Side-chain swaps in an antibody Fv against a YjbQ family protein

The target was a YjbQ family protein from Scytonemataceae: MPIVNHFIEIETKQGINIHNITLQIQELIESTSIKNGQALVFSRHTTTALAINEYEERLLQDVKVYLHKLAPESDRYLHNDLHLRENIPPDEPMNAHSHLMAMTLSTSEVIPIVDGKLALGTYQSVLFFELDGPRKRTIFCQISGES

The starting Fv, numbered sequentially along VH and along VL, was: VH: EVQLVQSGPELKKPGASVKVSCKASGYSFSNSNFNWVRQAPGQGLEWMGWIIARSGIPTYADDFKGRFVFSLDTSVSTAYLQISSLKAEDTAVYYCEREGYETNWGQGTLVTVSS VL: DIQVTQSPSSLSASVGDRVTITCITSTDIEERLNWYQQKPGKVPKLLISGASKLLPGVPSRFSGSGSGTDFTLTISSLQPEDVATYYCLQYYKGQATFGQGTKVEIK

Modelled complex:
Amino acid sequence: MPIVNHFIEIETKQGINIHNITLQIQELIESTSIKNGQALVFSRHTTTALAINEYEERLLQDVKVYLHKLAPESDRYLHNDLHLRENIPPDEPMNAHSHLMAMTLSTSEVIPIVDGKLALGTYQSVLFFELDGPRKRTIFCQISGES
Amino acid sequence: EVQLVQSGPELKKPGASVKVSCKASGYSFSNSNFNWVRQAPGQGLEWMGWIIARSGIPTYADDFKGRFVFSLDTSVSTAYLQISSLKAEDTAVYYCEREGYETNWGQGTLVTVSS
Amino acid sequence: DIQVTQSPSSLSASVGDRVTITCITSTDIEERLNWYQQKPGKVPKLLISGASKLLPGVPSRFSGSGSGTDFTLTISSLQPEDVATYYCLQYYKGQATFGQGTKVEIK
């Protein structure tokens, strides 16, 4: 069973920003001979996340409000007690809220590949969440299956 | 070395406004949060609130909601405390304090409000 | 806001004495309590964070204990340079509150 590995690189903005990576994954699948199998998408960062949802501007605004309600930046978090943490750089950021948001979402998604295409529903997109930023981020895509 | 250098003492009349500055150096300004602390003459410390340096979002203690405004200017690595409609009871030393890998206090700014 | 009651408001002790200062909070704050020292004419200095973690450079005669609502600062053997006012600070969730302070003097 062939396995193809690829990284998607994204330069993100500060704060919560949501990127639709569906087309990039589909283009990767088309660059292979794989017709039926799975696409594993994996976020390699602790302040980013993945979800499958509708890519619609007003919903995305609601999502940002929801995440800030769950983990407000204005709260005090133990992770931000930098003076009590060992072996950290002097410029370590206070971003505990971003880690909590990431944990509430998902680190990976697995989407079936059928007849060379992601088997997504009409309103499903693969969404990558920057929760801290700005940063250069990598998303690991592993395509596996049969020709 | 991390330093917080505050603006000099202020003498004001009731009803005026004052803006205290706190200039930070020796670290990445956006990676810390700033607390503001008041100490009236002969009295204890009062936590006024804090401002998140990265986002500029302030939080105020209940007694400091209203006439007290925290702000930032990242281009000059400076945090500000503005007090409007000054009252005699606002006479105090005002400290900025940041937490991060190291914790640091400014030297304090005396604001005196008298008729 | 969470209320903090610090006691005593002042104390006078001899060099070498054991000194204890207490803070009681109105709600459970877990271990989110700091202790500060302010010497006359100086800015405050953080001694202990997280109820019990001694900061670098702070003499080992200082210790902190407690969790929940009851917290204690102990100076095991009071020294002349320990003359100061001591404050606790609760920092639970987006708020913070200082105790009223304890003035420590030498007899």
């Amino acid at each position: 069973m062939p396995i193809v590995n690829h990284f998607i690189e994204i330069e993100t903005k500060q704060g919560i920003n949501i990127h639709n990576i569906t087309l990039q994954i589909q283009e990767l699948i088309e660059s292979t001979s794989i017709k039926n199998g799975q696409a594993l998408v994996f976020s390699r960062h602790t302040t980013t996340a993945l979800a499958i949802n509708e890519y619609e501007e007003r919903l995305l605004q609601d999502v940002k409000v929801y995440l800030h309600k769950l983990a407000p930046e204005s709260d005090r978090y133990l992770h931000n007690d930098l003076h009590l943490r060992e072996n950290i750089p002097p410029d370590e950021p206070m971003n505990a809220h971003s880690h909590l948001m990431a944990m509430t979402l998902s680190t990976s998604e697995v989407i079936p590949i059928v007849d060379g295409k992601l088997a997504l529903g009409t309103y499903q997109s693969v969404l990558f969440f920057e929760l801290d930023g700005p940063r250069k981020r990598t998303i690991f895509c592993q395509i596996s299956g049969e020709s | 070395e991390v330093q917080l250098v505050q603006s000099g003492p202020e003498l004001k009349k009731p009803g005026a406004s004052v803006k205290v500055s706190c200039k930070a150096s020796g670290y990445s300004f956006s990676n810390s949060n700033f607390n503001w602390v008041r100490q009236a003459p002969g009295q204890g410390l009062e936590w006024m609130g804090w401002i998140i340096a990265r986002s500029g979002i302030p939080t105020y203690a209940d007694d400091f909601k209203g006439r007290f405004v925290f702000s930032l200017d990242t281009s000059v690595s400076t945090a500000y405390l503005q007090i409007s409609s000054l009252k005699a009871e606002d006479t105090a030393v005002y400290y900025c304090e940041r937490e991060g890998y190291e914790t640091n206090w400014g030297q304090g700014t005396l604001v005196t409000v008298s008729s | 806001d969470i209320q903090v009651t610090q006691s005593p408001s002042s104390l006078s002790a001899s060099v070498g004495d054991r000194v204890t200062i207490t803070c009681i909070t109105s709600t459970d704050i877990e271990e989110r309590l700091n202790w500060y020292q302010q010497k006359p004419g100086k800015v405050p200095k953080l001694l202990i964070s997280g109820a019990s973690k001694l900061l670098p450079g702070v003499p080992s005669r200082f210790s902190g204990s407690g969790s929940g609502t009851d917290f204690t600062l102990t100076i095991s053997s009071l020294q002349p340079e320990d003359v100061a006012t001591y404050y606790c600070l609760q920092y639970y969730k987006g708020q913070a509150t200082f105790g009223q302070g304890t003035k420590v003097e030498i007899k």

All structures and binding outcomes here are predictions from modeled interfaces, not measurements.

The first variant was VH G100D, in CDR-H3, where the glycine lay lightly against target L82, H83 and M94. Predicted affinity decreased, and the complex could not be modeled with confidence. A carboxylate probably fitted poorly in this close, largely nonpolar spot.

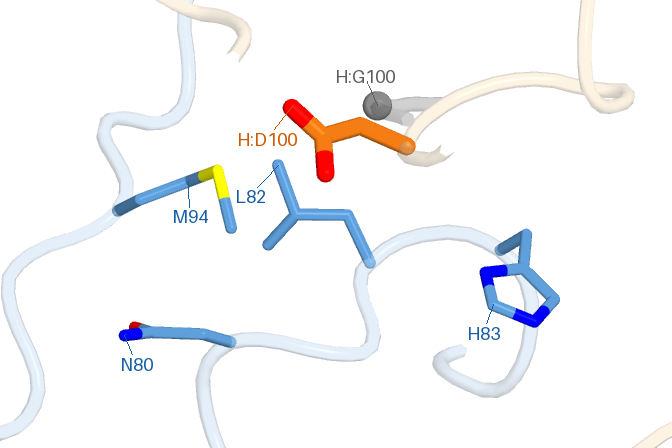
VH G100D near target L82, H83 and M94, with the old side chain gray, the new one orange and target residues blue. In every panel, a dashed line is a polar contact in that particular model; a bond that most other predictions lack is treated as absent in the text.

VH I52S/Y101Q replaced a CDR-H2 isoleucine that rested on target E73 and S74 and a CDR-H3 tyrosine that lay against target I88 and P90. The pair was computed to be unfavorable, and no reliable binding pose emerged. Both swaps gave up nonpolar surface, a plausible cost, but their effects could not be separated.

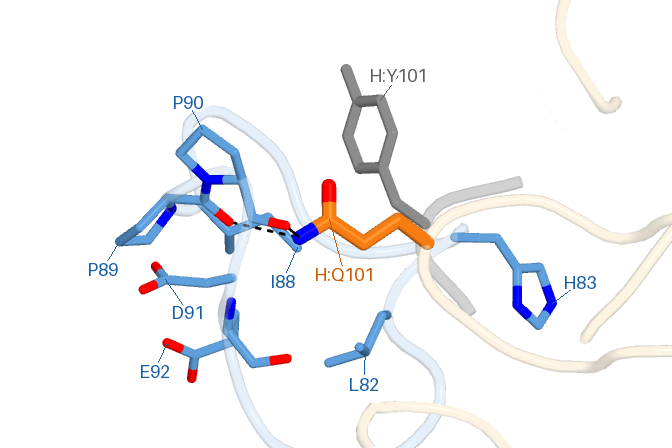
VH Y101Q beside target L82, H83 and the I88 to E92 stretch.

In CDR-L1, VL R32N changed an arginine that hydrogen-bonded to the backbone of target R76 and leaned on target L78. Predicted affinity decreased sharply, leaving the pose uncertain. Asparagine was probably too short to cover the leucine.

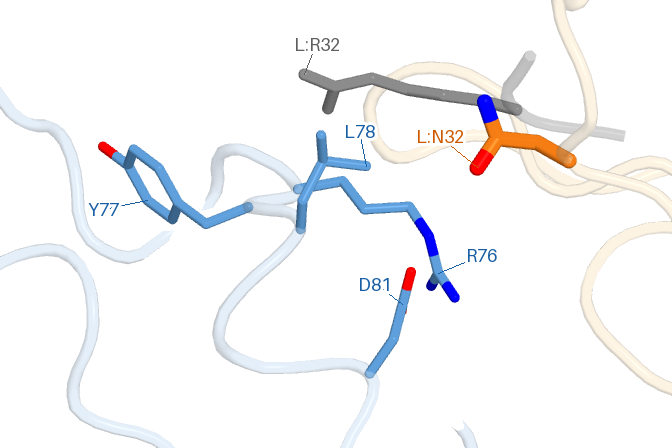
VL R32N with target R76, Y77, L78 and D81.

Next came VL Y91R, in CDR-L3. The tyrosine had packed against target R76 and hydrogen-bonded to target D81. Predicted affinity increased, and this variant became the parent. The arginine still lay against R76, despite their like charges, and formed a salt bridge with D81 that may have offset the repulsion. The surroundings also adjusted: VL K93 gained a main-chain hydrogen bond with R76, and VH Y101 reached target P89, while VH N31 lost target P93.

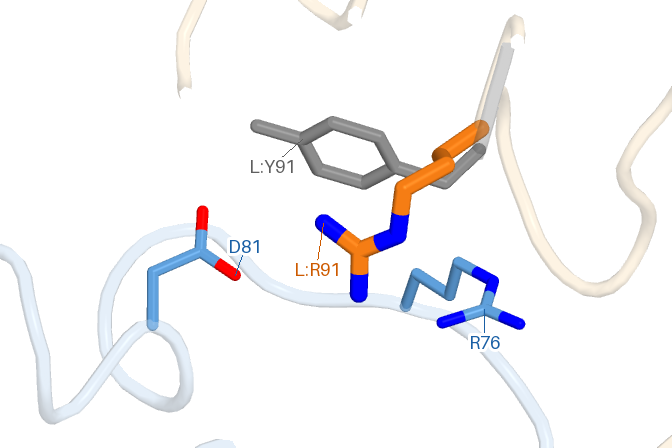
VL Y91R with target R76 and D81.

VH N31D altered a CDR-H1 asparagine that sat against target D91 and hydrogen-bonded to its backbone. The swap was computed to be strongly unfavorable, with no dependable pose. Aspartate has nearly the same shape, so the likely trouble was a negative charge, unable to donate a hydrogen bond, beside target D91 and E92.

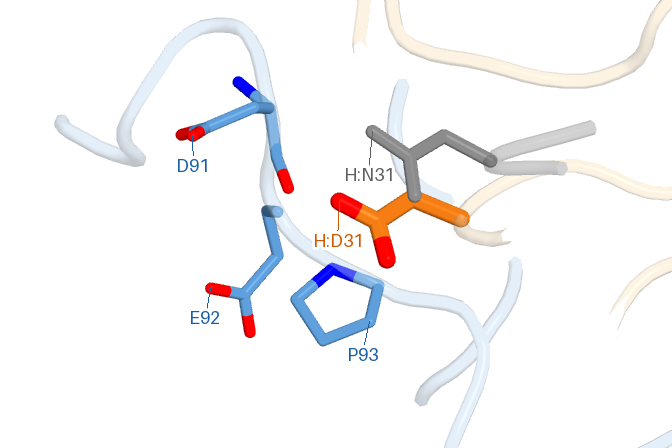
VH N31D next to target D91, E92 and P93.

VH W50Q removed a CDR-H2 tryptophan that packed against target R76. Predicted affinity was essentially unchanged, and the parent was kept. Glutamine only grazed R76, and VH E99 lost its salt bridge to that residue, while VL K93 gained another backbone hydrogen bond to it. The contacts around R76 seemed able to substitute for one another.

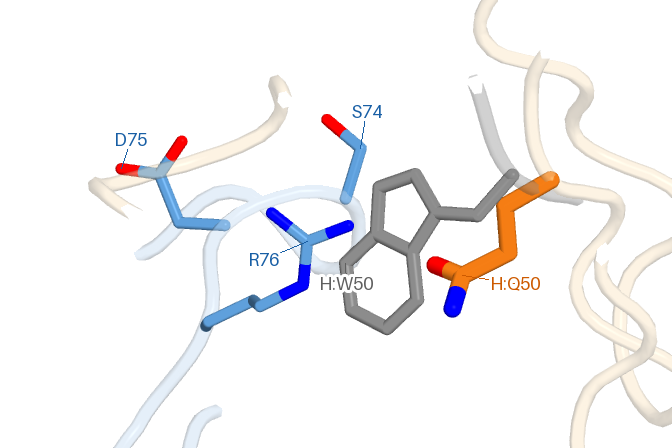
VH W50Q near target S74, D75 and R76.

Back in CDR-H1, VH S32M replaced a serine that just brushed target M94. A large decrease in predicted affinity followed. The methionine found no lasting target contact. VH Y27, N31 and E99 gained packing on target P90, P93 and M94, respectively, but VH W50 came away from target R76 and VH Y101 from target P89. The bulkier residue may have displaced the neighboring loops.

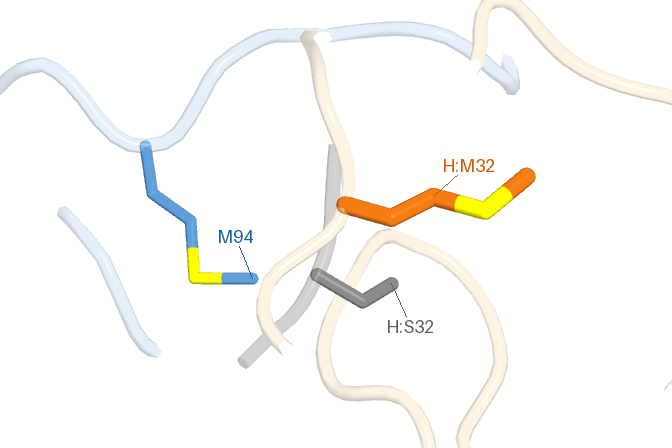
VH S32M with target M94.

The following variant combined VH E99Y with VL K93D. The glutamate formed a salt bridge with target R76 while lying near the like-charged target D81, and the lysine shared a main-chain hydrogen bond with R76. Together the swaps were computed to be unfavorable. The tyrosine packed against target H83, and the aspartate scarcely met R76. Loosening the hold on R76 from both chains was a likely cause, though neither swap was tried alone.

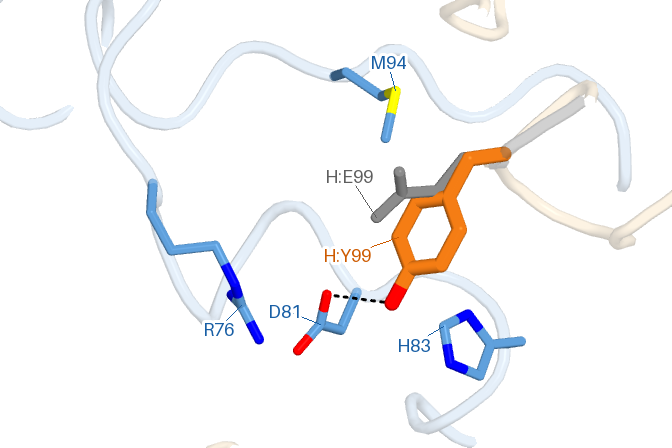
VH E99Y among target R76, D81, H83 and M94.

VL G94S added a small side chain in CDR-L3, where the glycine skimmed target S74, D75 and R76. This was computed to be favorable, and the serine joined VL R91 in the parent. Its own contacts remained just as faint, but neighboring VL K93 gained packing on D75 and a further backbone hydrogen bond to R76. Serine, being less flexible than glycine, may have steadied the loop.

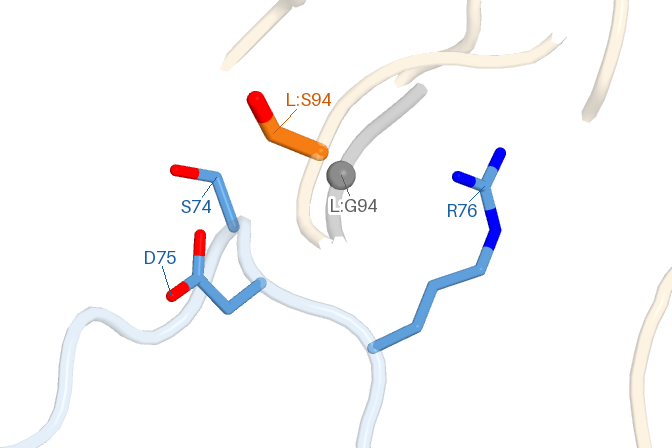
VL G94S beside target S74, D75 and R76.

VH Y101R/T103I changed two CDR-H3 residues. The tyrosine lay on target I88, P89 and P90, whereas the threonine had no persistent contact. Predicted affinity increased, and both swaps were carried forward. The arginine packed along target L82, I88 and P90 and hydrogen-bonded to the backbone of I88 and P89. The isoleucine settled against target H83, and VH G100 gained a main-chain hydrogen bond to that histidine. Arginine's long stem and hydrogen-bonding tip appeared to suit this nonpolar loop with accessible carbonyls, but either swap could have supplied the gain.

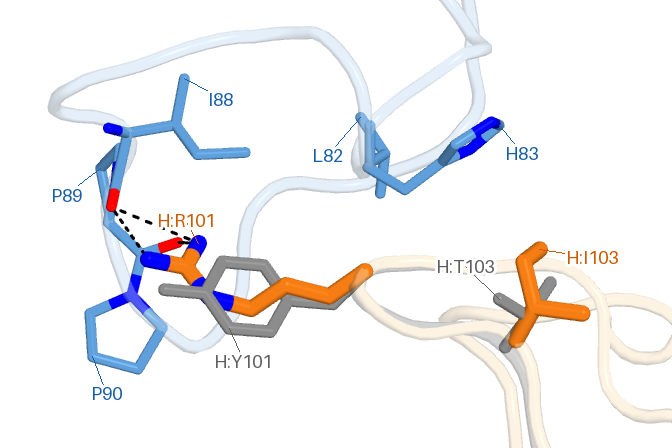
VH Y101R/T103I with target L82, H83, I88, P89 and P90.

VH N31T was then paired with VL Q95T. By now the asparagine only brushed target L82 and D91 through M94, while the CDR-L3 glutamine made a backbone hydrogen bond to target R76. The pair was computed to be neutral and was not kept. VH T31 packed against D91, and VL T95 preserved the backbone bond. VH N35 gained a hydrogen bond to R76 as VL K93 lost one. Tolerance of threonine at VH 31 supported the idea that aspartate's charge had been the problem.

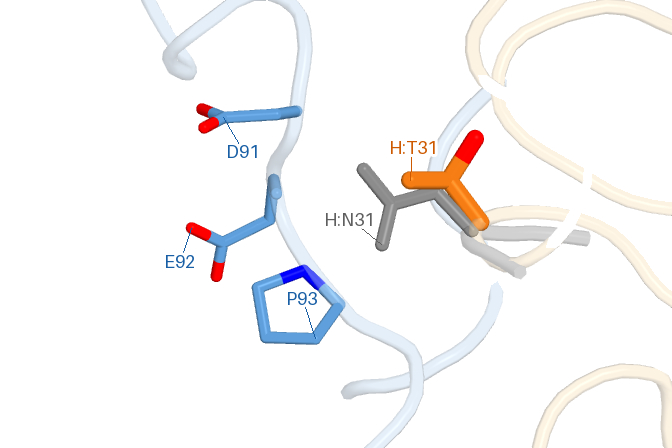
VH N31T near target D91, E92 and P93.

VL R32F revisited the arginine that bonded to the target R76 backbone and rested on target L78. Predicted affinity held about level, so the arginine stayed. The ring packed across target R76, Y77 and L78, VL E31 also reached L78, and VL R91 gained a backbone hydrogen bond to R76. Farther away, VH R54 came close to the like-charged target R135. Set against the asparagine result, this suggested that size and packing mattered more at VL 32 than charge.

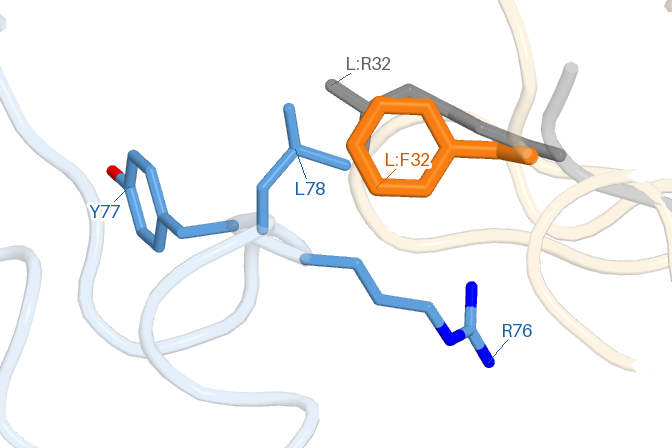
VL R32F against target R76, Y77 and L78.

VH G56A/VL R91Y altered a CDR-H2 glycine with no regular target contact and restored tyrosine in place of the arginine that lay on target R76 and paired with target D81. There was no clear change in predicted affinity, and the parent stood. The alanine made no stable contact, the tyrosine packed on R76 without the salt bridge, and VH R54 again approached target R135. The contacts did not explain why undoing an earlier gain cost nothing. The intervening swaps, or the alanine, may have compensated.

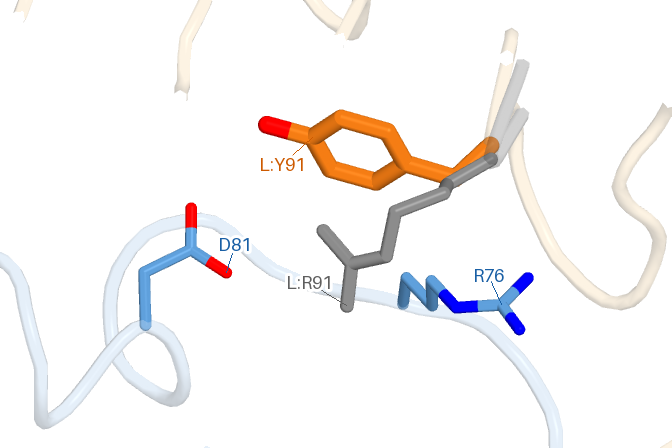
VL R91Y with target R76 and D81.

VL Q95T was also tried alone, replacing the glutamine whose backbone bonded to target R76. It was computed to be neither favorable nor unfavorable and was set aside. That bond survived, as expected for one made by the main chain, and VH N35 again gained a hydrogen bond to R76 while VL K93 lost one.

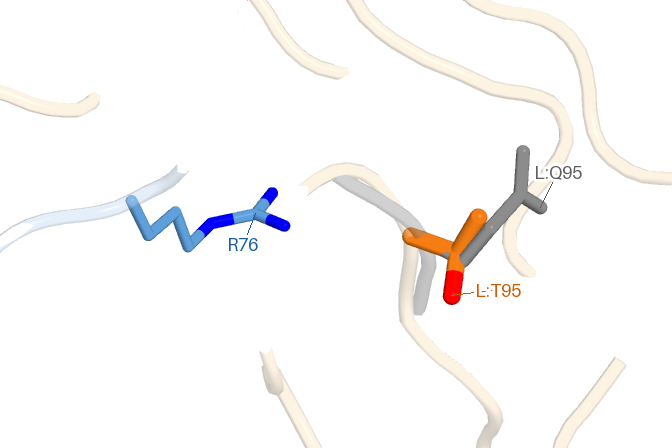
VL Q95T with target R76.

VL E31V swapped a CDR-L1 glutamate that had no sustained contact with the target. Predicted affinity hardly moved, and the parent was retained. Valine did not engage the target either, which probably explained the indifference.

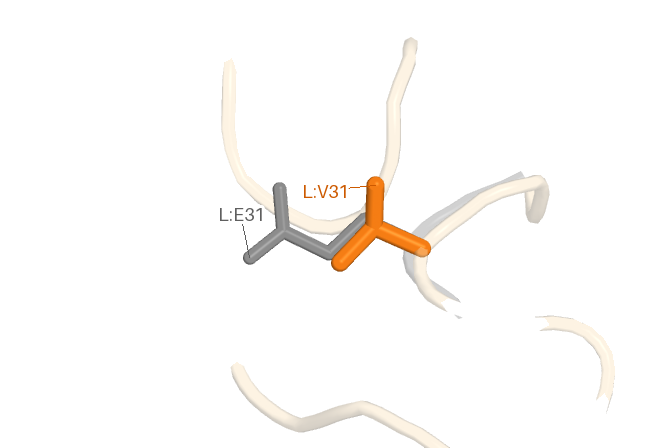
VL E31V, with no target residue near enough to be drawn.

The best design carried VH Y101R/T103I and VL Y91R/G94S. Its predicted affinity was far higher than at the start, with moderate confidence in the modeled interface. Its sequence was: VH: EVQLVQSGPELKKPGASVKVSCKASGYSFSNSNFNWVRQAPGQGLEWMGWIIARSGIPTYADDFKGRFVFSLDTSVSTAYLQISSLKAEDTAVYYCEREGREINWGQGTLVTVSS VL: DIQVTQSPSSLSASVGDRVTITCITSTDIEERLNWYQQKPGKVPKLLISGASKLLPGVPSRFSGSGSGTDFTLTISSLQPEDVATYYCLQRYKSQATFGQGTKVEIK

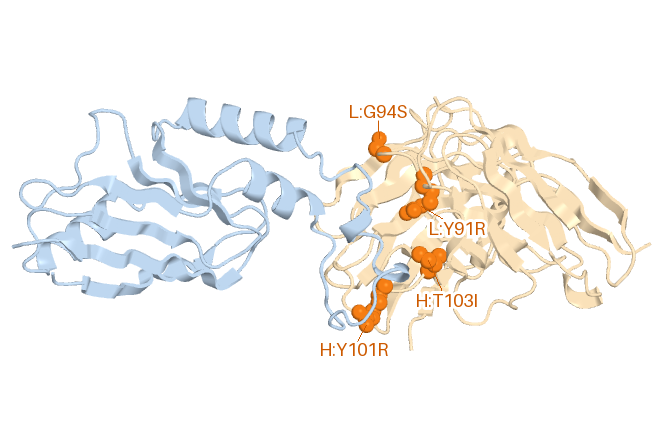
The final complex, with the target pale blue, the Fv pale orange and the side chains that differ from the start as orange spheres.

Overall, the predictions favored a binder that surrounded target R76, with backbone hydrogen bonds from VL K93 and Q95, serine between them, and a large side chain at VL 91. Arginine there also paired with target D81, although tyrosine served in one later combination. Target L78 called for a sizable residue at VL 32, either arginine or phenylalanine. The target stretch from L82 to P90 suited glycine at VH 100 and, as a pair, a long hydrogen-bond donor at VH 101 and a nonpolar residue at VH 103. VH R54 against target Q14, D132 and G133, VH S55 against target E73, and VL S49 and K53 against target H83 and L84 also contributed contacts but were never varied.

The predictions argued against aspartate at VH 31 or VH 100, bulk at VH 32 and a short polar residue at VL 32. They also disfavored trimming VH I52 and Y101 together, or replacing VH E99 and VL K93 with tyrosine and aspartate. VH 50, VL 31 and VL 95 tolerated the swaps tried, without a predicted gain.